Minibinder designs against a Massilia DUF3828 domain-containing protein

The target was a DUF3828 domain-containing protein from Massilia. Every structure and outcome here reflects a prediction model's view of the interface, and none was measured in a laboratory.

Target sequence: MSSIAAKRLTLIASIALSIAWSGTALAAKADNEAAVVAKLYKDFAWQAVASQADLFGDDLAHQGKAALEKYFAPALADLLVKDAVCQTRYQGICNLDFDLLFDSQDPRVTDLDVTTTSPGRVAVVYKDPIDEKKTQIDFVVARVSGSWKITDVVYRRPDKVSLRQVLSRKIP

Starting minibinder: MTTIRIRLTFQYDDDGNGIPASMEFENYDFSDDEAEALAEFNAAAARLAAVDDDDDEARERAKQDLLEAQRRYRDSGDSLYSR

This is the structural model for those sequences.
Amino acid sequence: MSSIAAKRLTLIASIALSIAWSGTALAAKADNEAAVVAKLYKDFAWQAVASQADLFGDDLAHQGKAALEKYFAPALADLLVKDAVCQTRYQGICNLDFDLLFDSQDPRVTDLDVTTTSPGRVAVVYKDPIDEKKTQIDFVVARVSGSWKITDVVYRRPDKVSLRQVLSRKIP
Amino acid sequence: MTTIRIRLTFQYDDDGNGIPASMEFENYDFSDDEAEALAEFNAAAARLAAVDDDDDEARERAKQDLLEAQRRYRDSGDSLYSR
Repeated sequence: MSSIAAKRLTLIASIALSIAWSGTALAAKADNEAAVVAKLYKDFAWQAVASQADLFGDDLAHQGKAALEKYFAPALADLLVKDAVCQTRYQGICNLDFDLLFDSQDPRVTDLDVTTTSPGRVAVVYKDPIDEKKTQIDFVVARVSGSWKITDVVYRRPDKVSLRQVLSRKIP
Repeated sequence: MTTIRIRLTFQYDDDGNGIPASMEFENYDFSDDEAEALAEFNAAAARLAAVDDDDDEARERAKQDLLEAQRRYRDSGDSLYSR
């Protein structure tokens, strides 16, 4: 049995707070399509460590509507809540049977990139640290009430299914 | 076109179980509350990883601290944090 000693504790790029900070800077920040997707992964990427579930509380798919609406447009947030309610009542899987952030039932994640690839489209690419397989997930974003929100998520499986399509299937 | 890069690093305990050890970011525009919350979360994760295997009380305290730090981390950086 070997000790695990590979750690890199790095805190990157605090803003020093010269904050008195102009409205121009705020407007520039708000126009960034990738920012809402990056914030989503900043907040929830830790859920990839499924064996530590008691350390994370509820994962993204089980957040309440208000929390989901920080990232998702209302229609998509409603679909996520509907599936979570179904899971609770059924005490089992309804439509969502994979981790929506990673397109995997057992995600393992390193080296995740978030890139705007075209207007309203943001790609997330990550690598499995064990087999080095890359996965790409395409986020569809639009401005809703003055901020960027995710309106759909497109998975690059052979069937090219979207999150809205998965969540809109009839409940068994 | 700007790429935001997130690197997740895990520590593994003596039994091979992975825990998050750090996140590194490139090109992510941190607010002050996000940077503070990330530092507190990373510190809480490191403290949990450092607890002796046979000290159940310290482990439970470290787990509760990590849960609270994670909650603050998830709440950090909201555009409405003035509320």

The binder's first strand paired with a target strand, I4 and I6 making backbone hydrogen bonds to target V114 and L112, while R5 and R7 formed salt bridges with target D113 and D111. Binder P20, M23 and F41 lay against target W46, and binder F25, Y28, E34, Y73 and S76 surrounded target K42. Each design was made from the best one so far, called the template. Residues belong to the binder unless marked as the target's.

Design 1. Q to K at position 70 and Y to L at position 73 altered the second helix, where Q70 touched target F56 and Y73 packed and hydrogen-bonded with target K42. Predicted binding was judged better, and both changes entered the template. K70 met target W46, L73 stayed against target K42, and K70 and R74 formed salt bridges with target D58. Charge pairing probably helped, though neither change was tested alone.

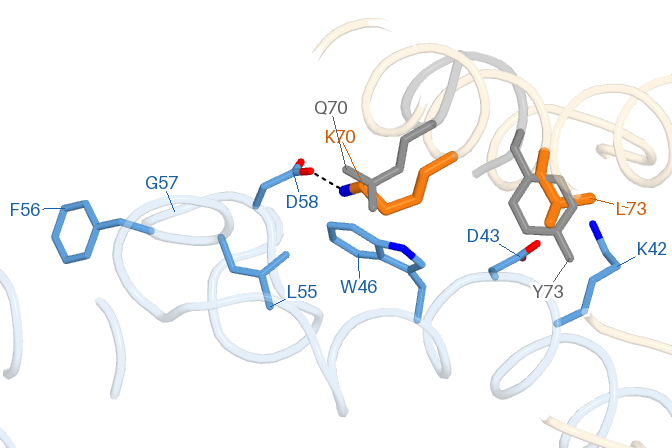
Q70K and Y73L near target K42, W46, F56 and D58, with old side chains gray, new ones orange and target residues blue. Only one of the repeated predictions is pictured each time, with dashes for its possible hydrogen bonds; the discussion ignores those that don't recur across predictions.

Design 2. I to K at position 6 came with R to I at position 74. I6 had rested on target L112, and R74 had touched target D43, F44 and D58. The modelled complex seemed much more loosely bound. I74 lost target D58, and K6 paired with target D113 as the strand slipped, perhaps because a charge suited that hydrophobic spot poorly.

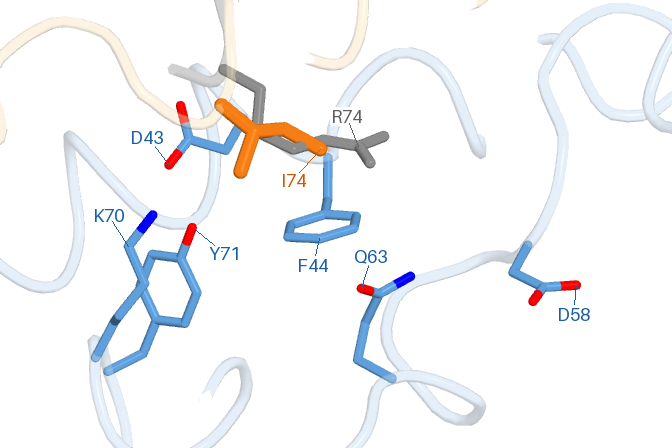
R74I near target D43, F44 and D58.

Design 3. F to K at position 25 and S to T at position 76 replaced residues that respectively packed against and hydrogen-bonded to target K42. The binder was predicted to bind far less avidly. T76 still bonded there, but K25 made no lasting contact and the pose moved. Neighbouring lysines may have repelled, although the changes were not separated.

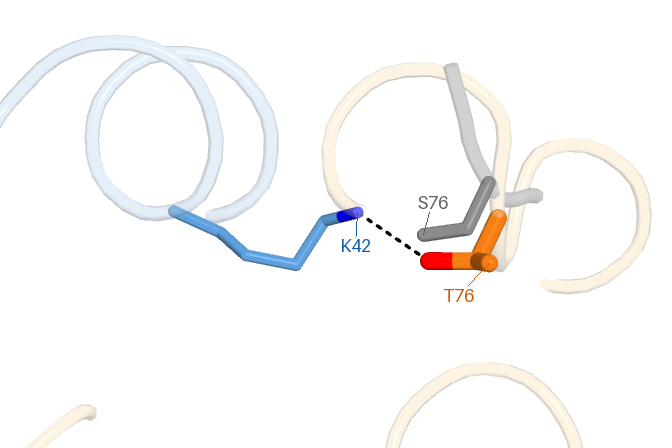
S76T beside target K42.

Design 4. R to P at position 5 and F to L at position 10 altered first-strand residues touching target D113 and V49, respectively. Predicted binding was judged worse than the template's. L10 kept its contact, but the salt bridge vanished and the binder shifted. Proline, which fits strands poorly, was a plausible cause.

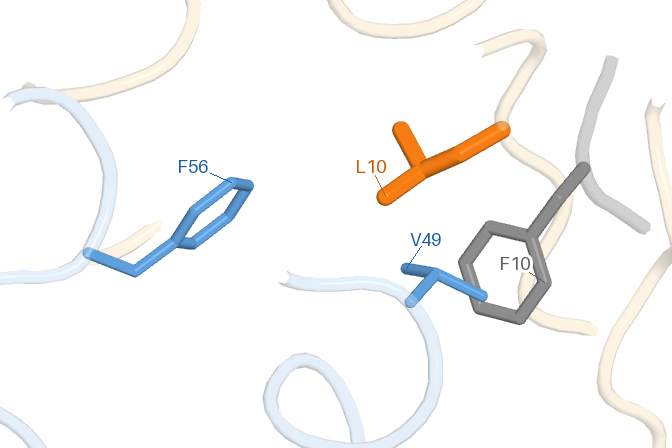
F10L near target V49 and F56, with the old binder overlaid on the new pose.

Design 5. D to E at position 29 lengthened a loop residue touching target K29. The modelled complex seemed about as tightly bound, and the template stayed. E29 bonded to the backbone of target A30 instead, suggesting some latitude in this loop.

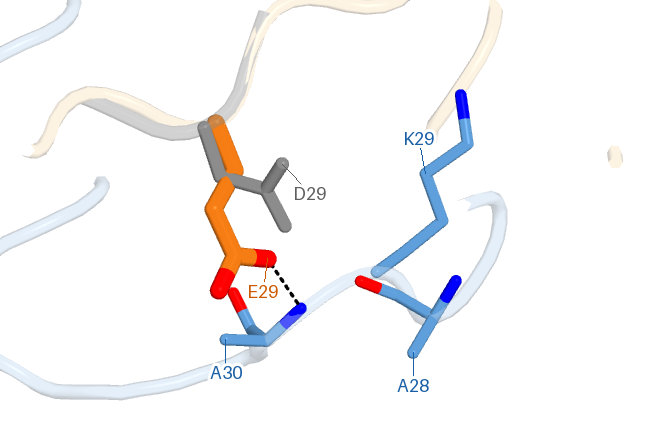
D29E near target K29 and A30, with the old binder overlaid.

Design 6. E to K at position 34 reversed a first-helix charge that paired with target K29 and K42. The binder was expected to bind much less avidly. K34 found no stable partner, and Y28 also left target K42. Repulsion from the target's lysines had probably replaced attraction.

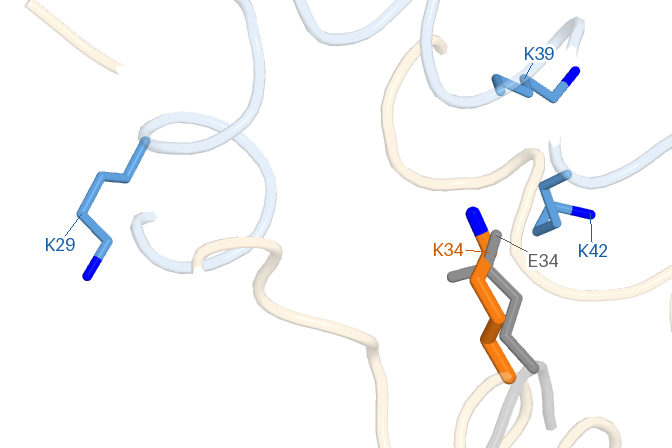
E34K near target K29, K39 and K42.

Design 7. F to W at position 41 accompanied R to I at position 74. F41 had packed against target W46, and R74 had reached target D43, F44 and D58. Predicted binding was judged equivalent, so neither was adopted. W41 only grazed target W46, while I74 retained target D43 and F44. Arginine thus looked dispensable here, pointing to position 6 in design 2.

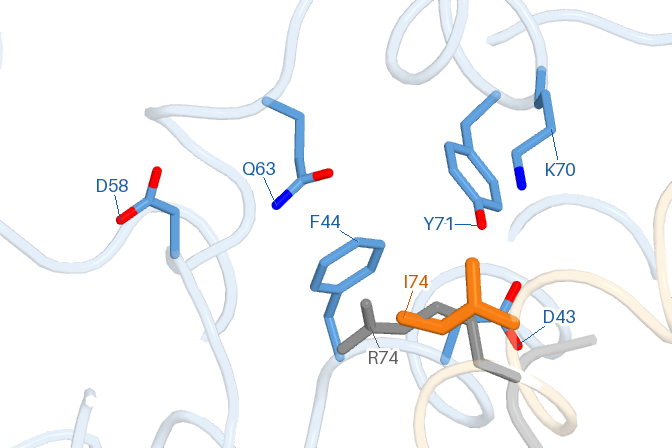
R74I beside target D43, F44 and D58.

Design 8. M to S at position 1, which touched target T115, was combined with E to K at position 34, the partner of target K29 and K42. The modelled complex seemed far looser. S1 bonded to the backbone of target T116, but K34 again lacked a partner. The charge reversal probably sufficed, as in design 6.

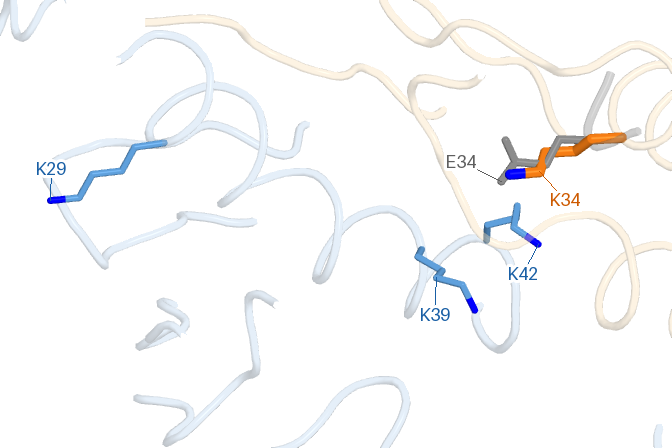
E34K beside target K29, K39 and K42.

Design 9. I to S at position 6 shrank the strand residue that packed and paired with target L112. The binder was predicted to bind far less avidly. S6 hardly reached target L112 or D113, and the backbone bond disappeared. Isoleucine's hydrophobic bulk and preference for strands probably both mattered.

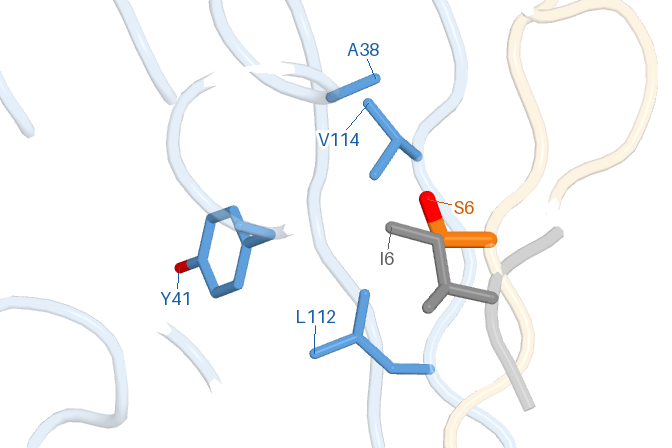
I6S near target Y41, L112 and V114.

Design 10. I to F at position 4 enlarged a strand residue lying on target A34 and A38. Against the template, predicted binding was judged worse. F4 kept these contacts and added target A35, but P20 left target W46 and R74 stopped packing on target D43. The ring may have nudged the binder out of its seat.

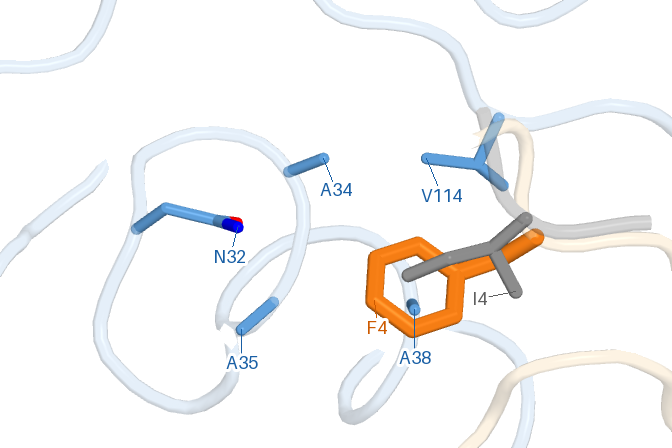
I4F near target A34, A35 and A38.

Design 11. P to V at position 20 came with S to Y at position 31. P20 had touched target W46 and V49, while S31 skimmed target K29. The modelled complex seemed just as tightly bound, and the template stayed. V20 lost contact while Y31 settled against target K29, so the effects may have cancelled.

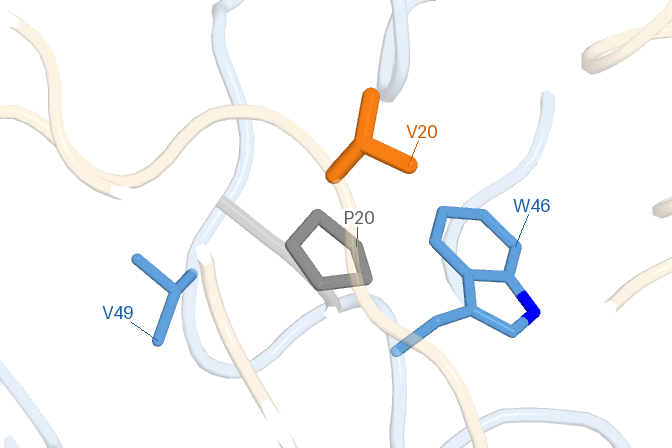
P20V near target W46 and V49.

Design 12. L to Y at position 48 changed a first-helix residue with no lasting target contact in the template. The binder was predicted to bind more avidly, and this became the template. Y48 also stayed clear of the target. Elsewhere, N17 reached target S51 and M23 reached target K42, while K63 lost its salt bridge to target D54. The effect was presumably indirect, and the contacts did not explain it.

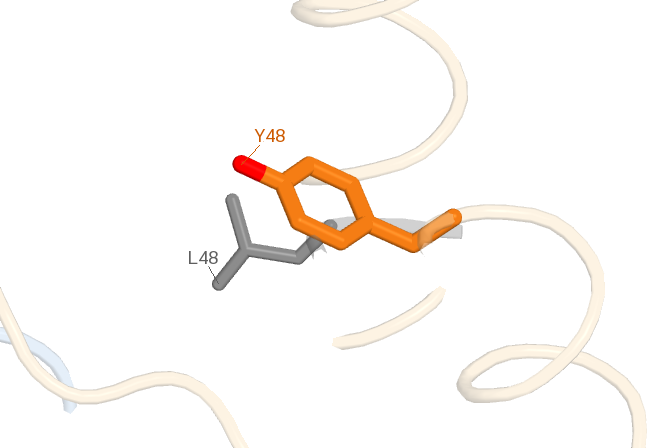
L48Y, with no target residue close enough to be drawn.

Design 13. F to L at position 41 removed an aromatic ring from beside target W46. Predicted binding was judged far worse. L41 still touched that residue, but the pose shifted and L8 lost its own contact with it. Since tryptophan was tolerated in design 7, a large aromatic may have been needed to support this region.

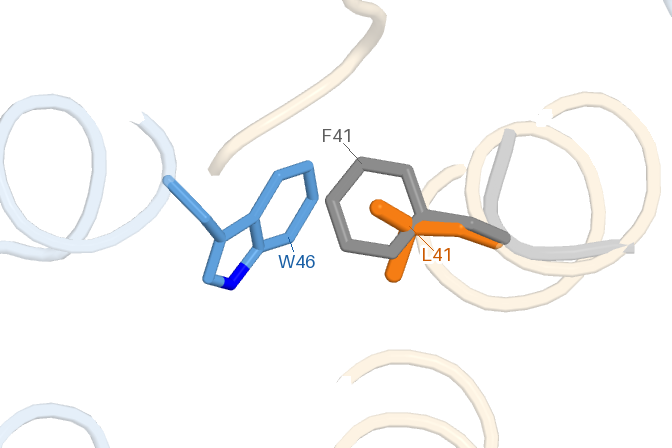
F41L beside target W46, with the old binder overlaid.

Design 14. L to Y at position 8 enlarged a strand residue resting on target A45 and W46. The modelled complex seemed much more loosely bound. Y8 kept target A45 and the backbone bond to target T110, but traded target W46 for V109. The larger, more polar side chain probably fitted less well.

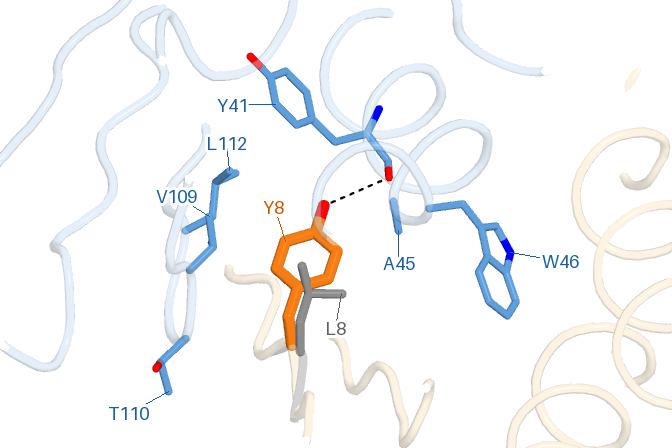
L8Y near target A45, W46 and V109.

Design 15. L to I at position 67 altered a second-helix residue that no longer held any steady target contact. The binder was expected to bind far less avidly, even though I67 and K63 now touched target L55. The contacts offered no explanation; isoleucine's branching near the backbone may have disturbed the helix.

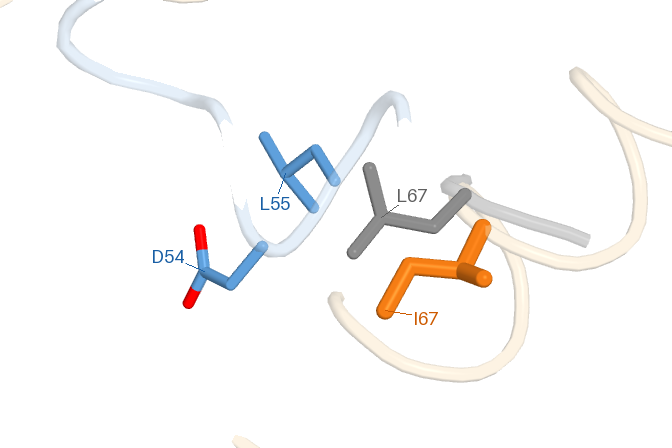
L67I near target D54 and L55, with the old binder overlaid.

Design 16. R to D at position 5 came with I to N at position 19. R5 had paired with target D113, and I19 had brushed target V49. Predicted binding was judged worse. N19 made no lasting contact, and the strand slid, bringing D5 to target V114 and T116. Repulsion from target D113 may have contributed, though the change was not isolated.

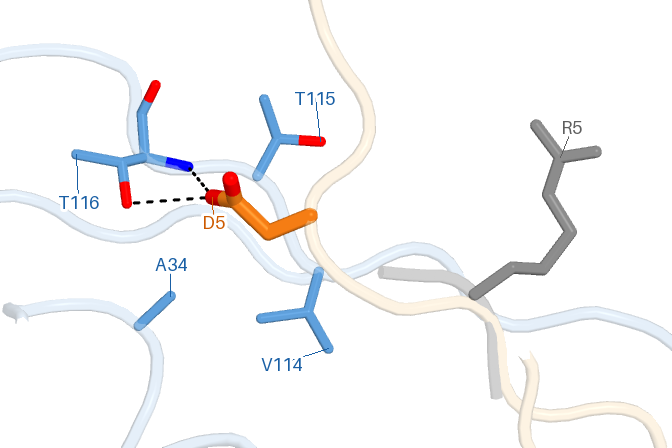
R5D near target A34, V114 and T116, with the old binder overlaid.

Design 17. I to Y at position 6 put an aromatic residue where the backbone paired with target L112. The modelled complex seemed far looser. Y6 made only glancing contacts, the pose moved, and both its own backbone bond and that of L8 to target T110 were lost. With lysine and serine also faring badly, the site appeared to want a compact hydrophobe.

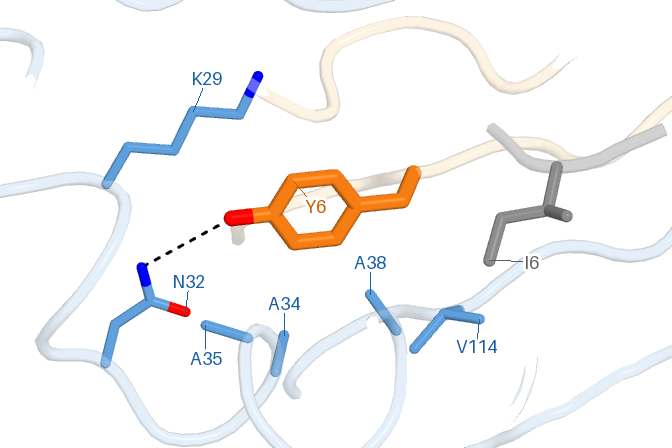
I6Y near target A34, A38 and V114, with the old binder overlaid.

Design 18. S to Y at position 76 replaced a loop residue hydrogen-bonded to target K42. The binder was predicted to bind less avidly. Y76 made no stable contact, and M23 also left target K42. Tyrosine was probably too long to place its hydroxyl where serine's had been.

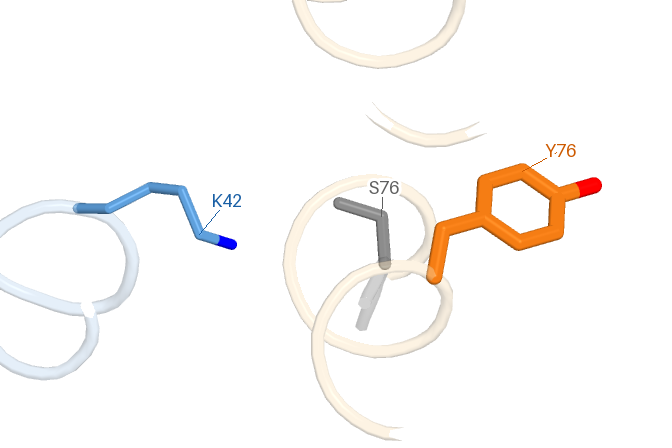
S76Y beside target K42.

Design 12 was the overall best, carrying K70, L73 and Y48. Its predicted binding was far better than the starting design's, and its interface was modelled with confidence.

Final sequence: MTTIRIRLTFQYDDDGNGIPASMEFENYDFSDDEAEALAEFNAAAARYAAVDDDDDEARERAKQDLLEAKRRLRDSGDSLYSR

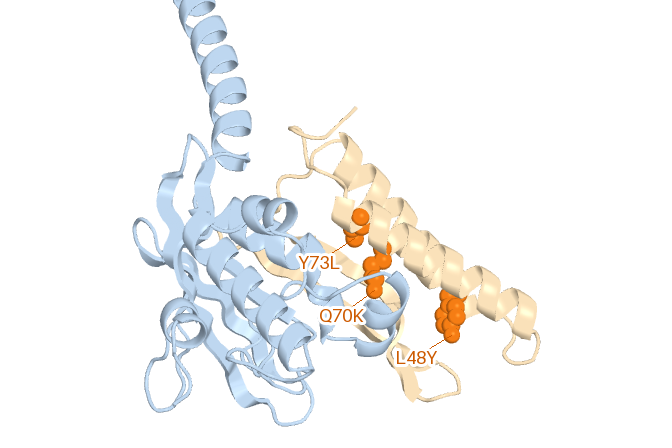
The final complex, with the target pale blue, the binder pale orange and the changed side chains as orange spheres.

The predictions favored a binder strand paired along target T110 to V114, with compact hydrophobes I4, I6 and L8 and, more tentatively, R5 facing target D113. Around target K42 they favored the acidic E34, a small hydrogen-bonding S76 and packing from F25 and Y28. Beside target W46 they favored an aromatic at position 41. They also favored K70 and L73 as a pair, and Y48 and L67 despite their lack of direct contact, while positions 20, 29 and 74 appeared more forgiving. The predictions argued against lysine facing the target's lysines, aromatics at positions 4, 6, 8 or 76, and anything that loosened the strand pairing or shifted its register.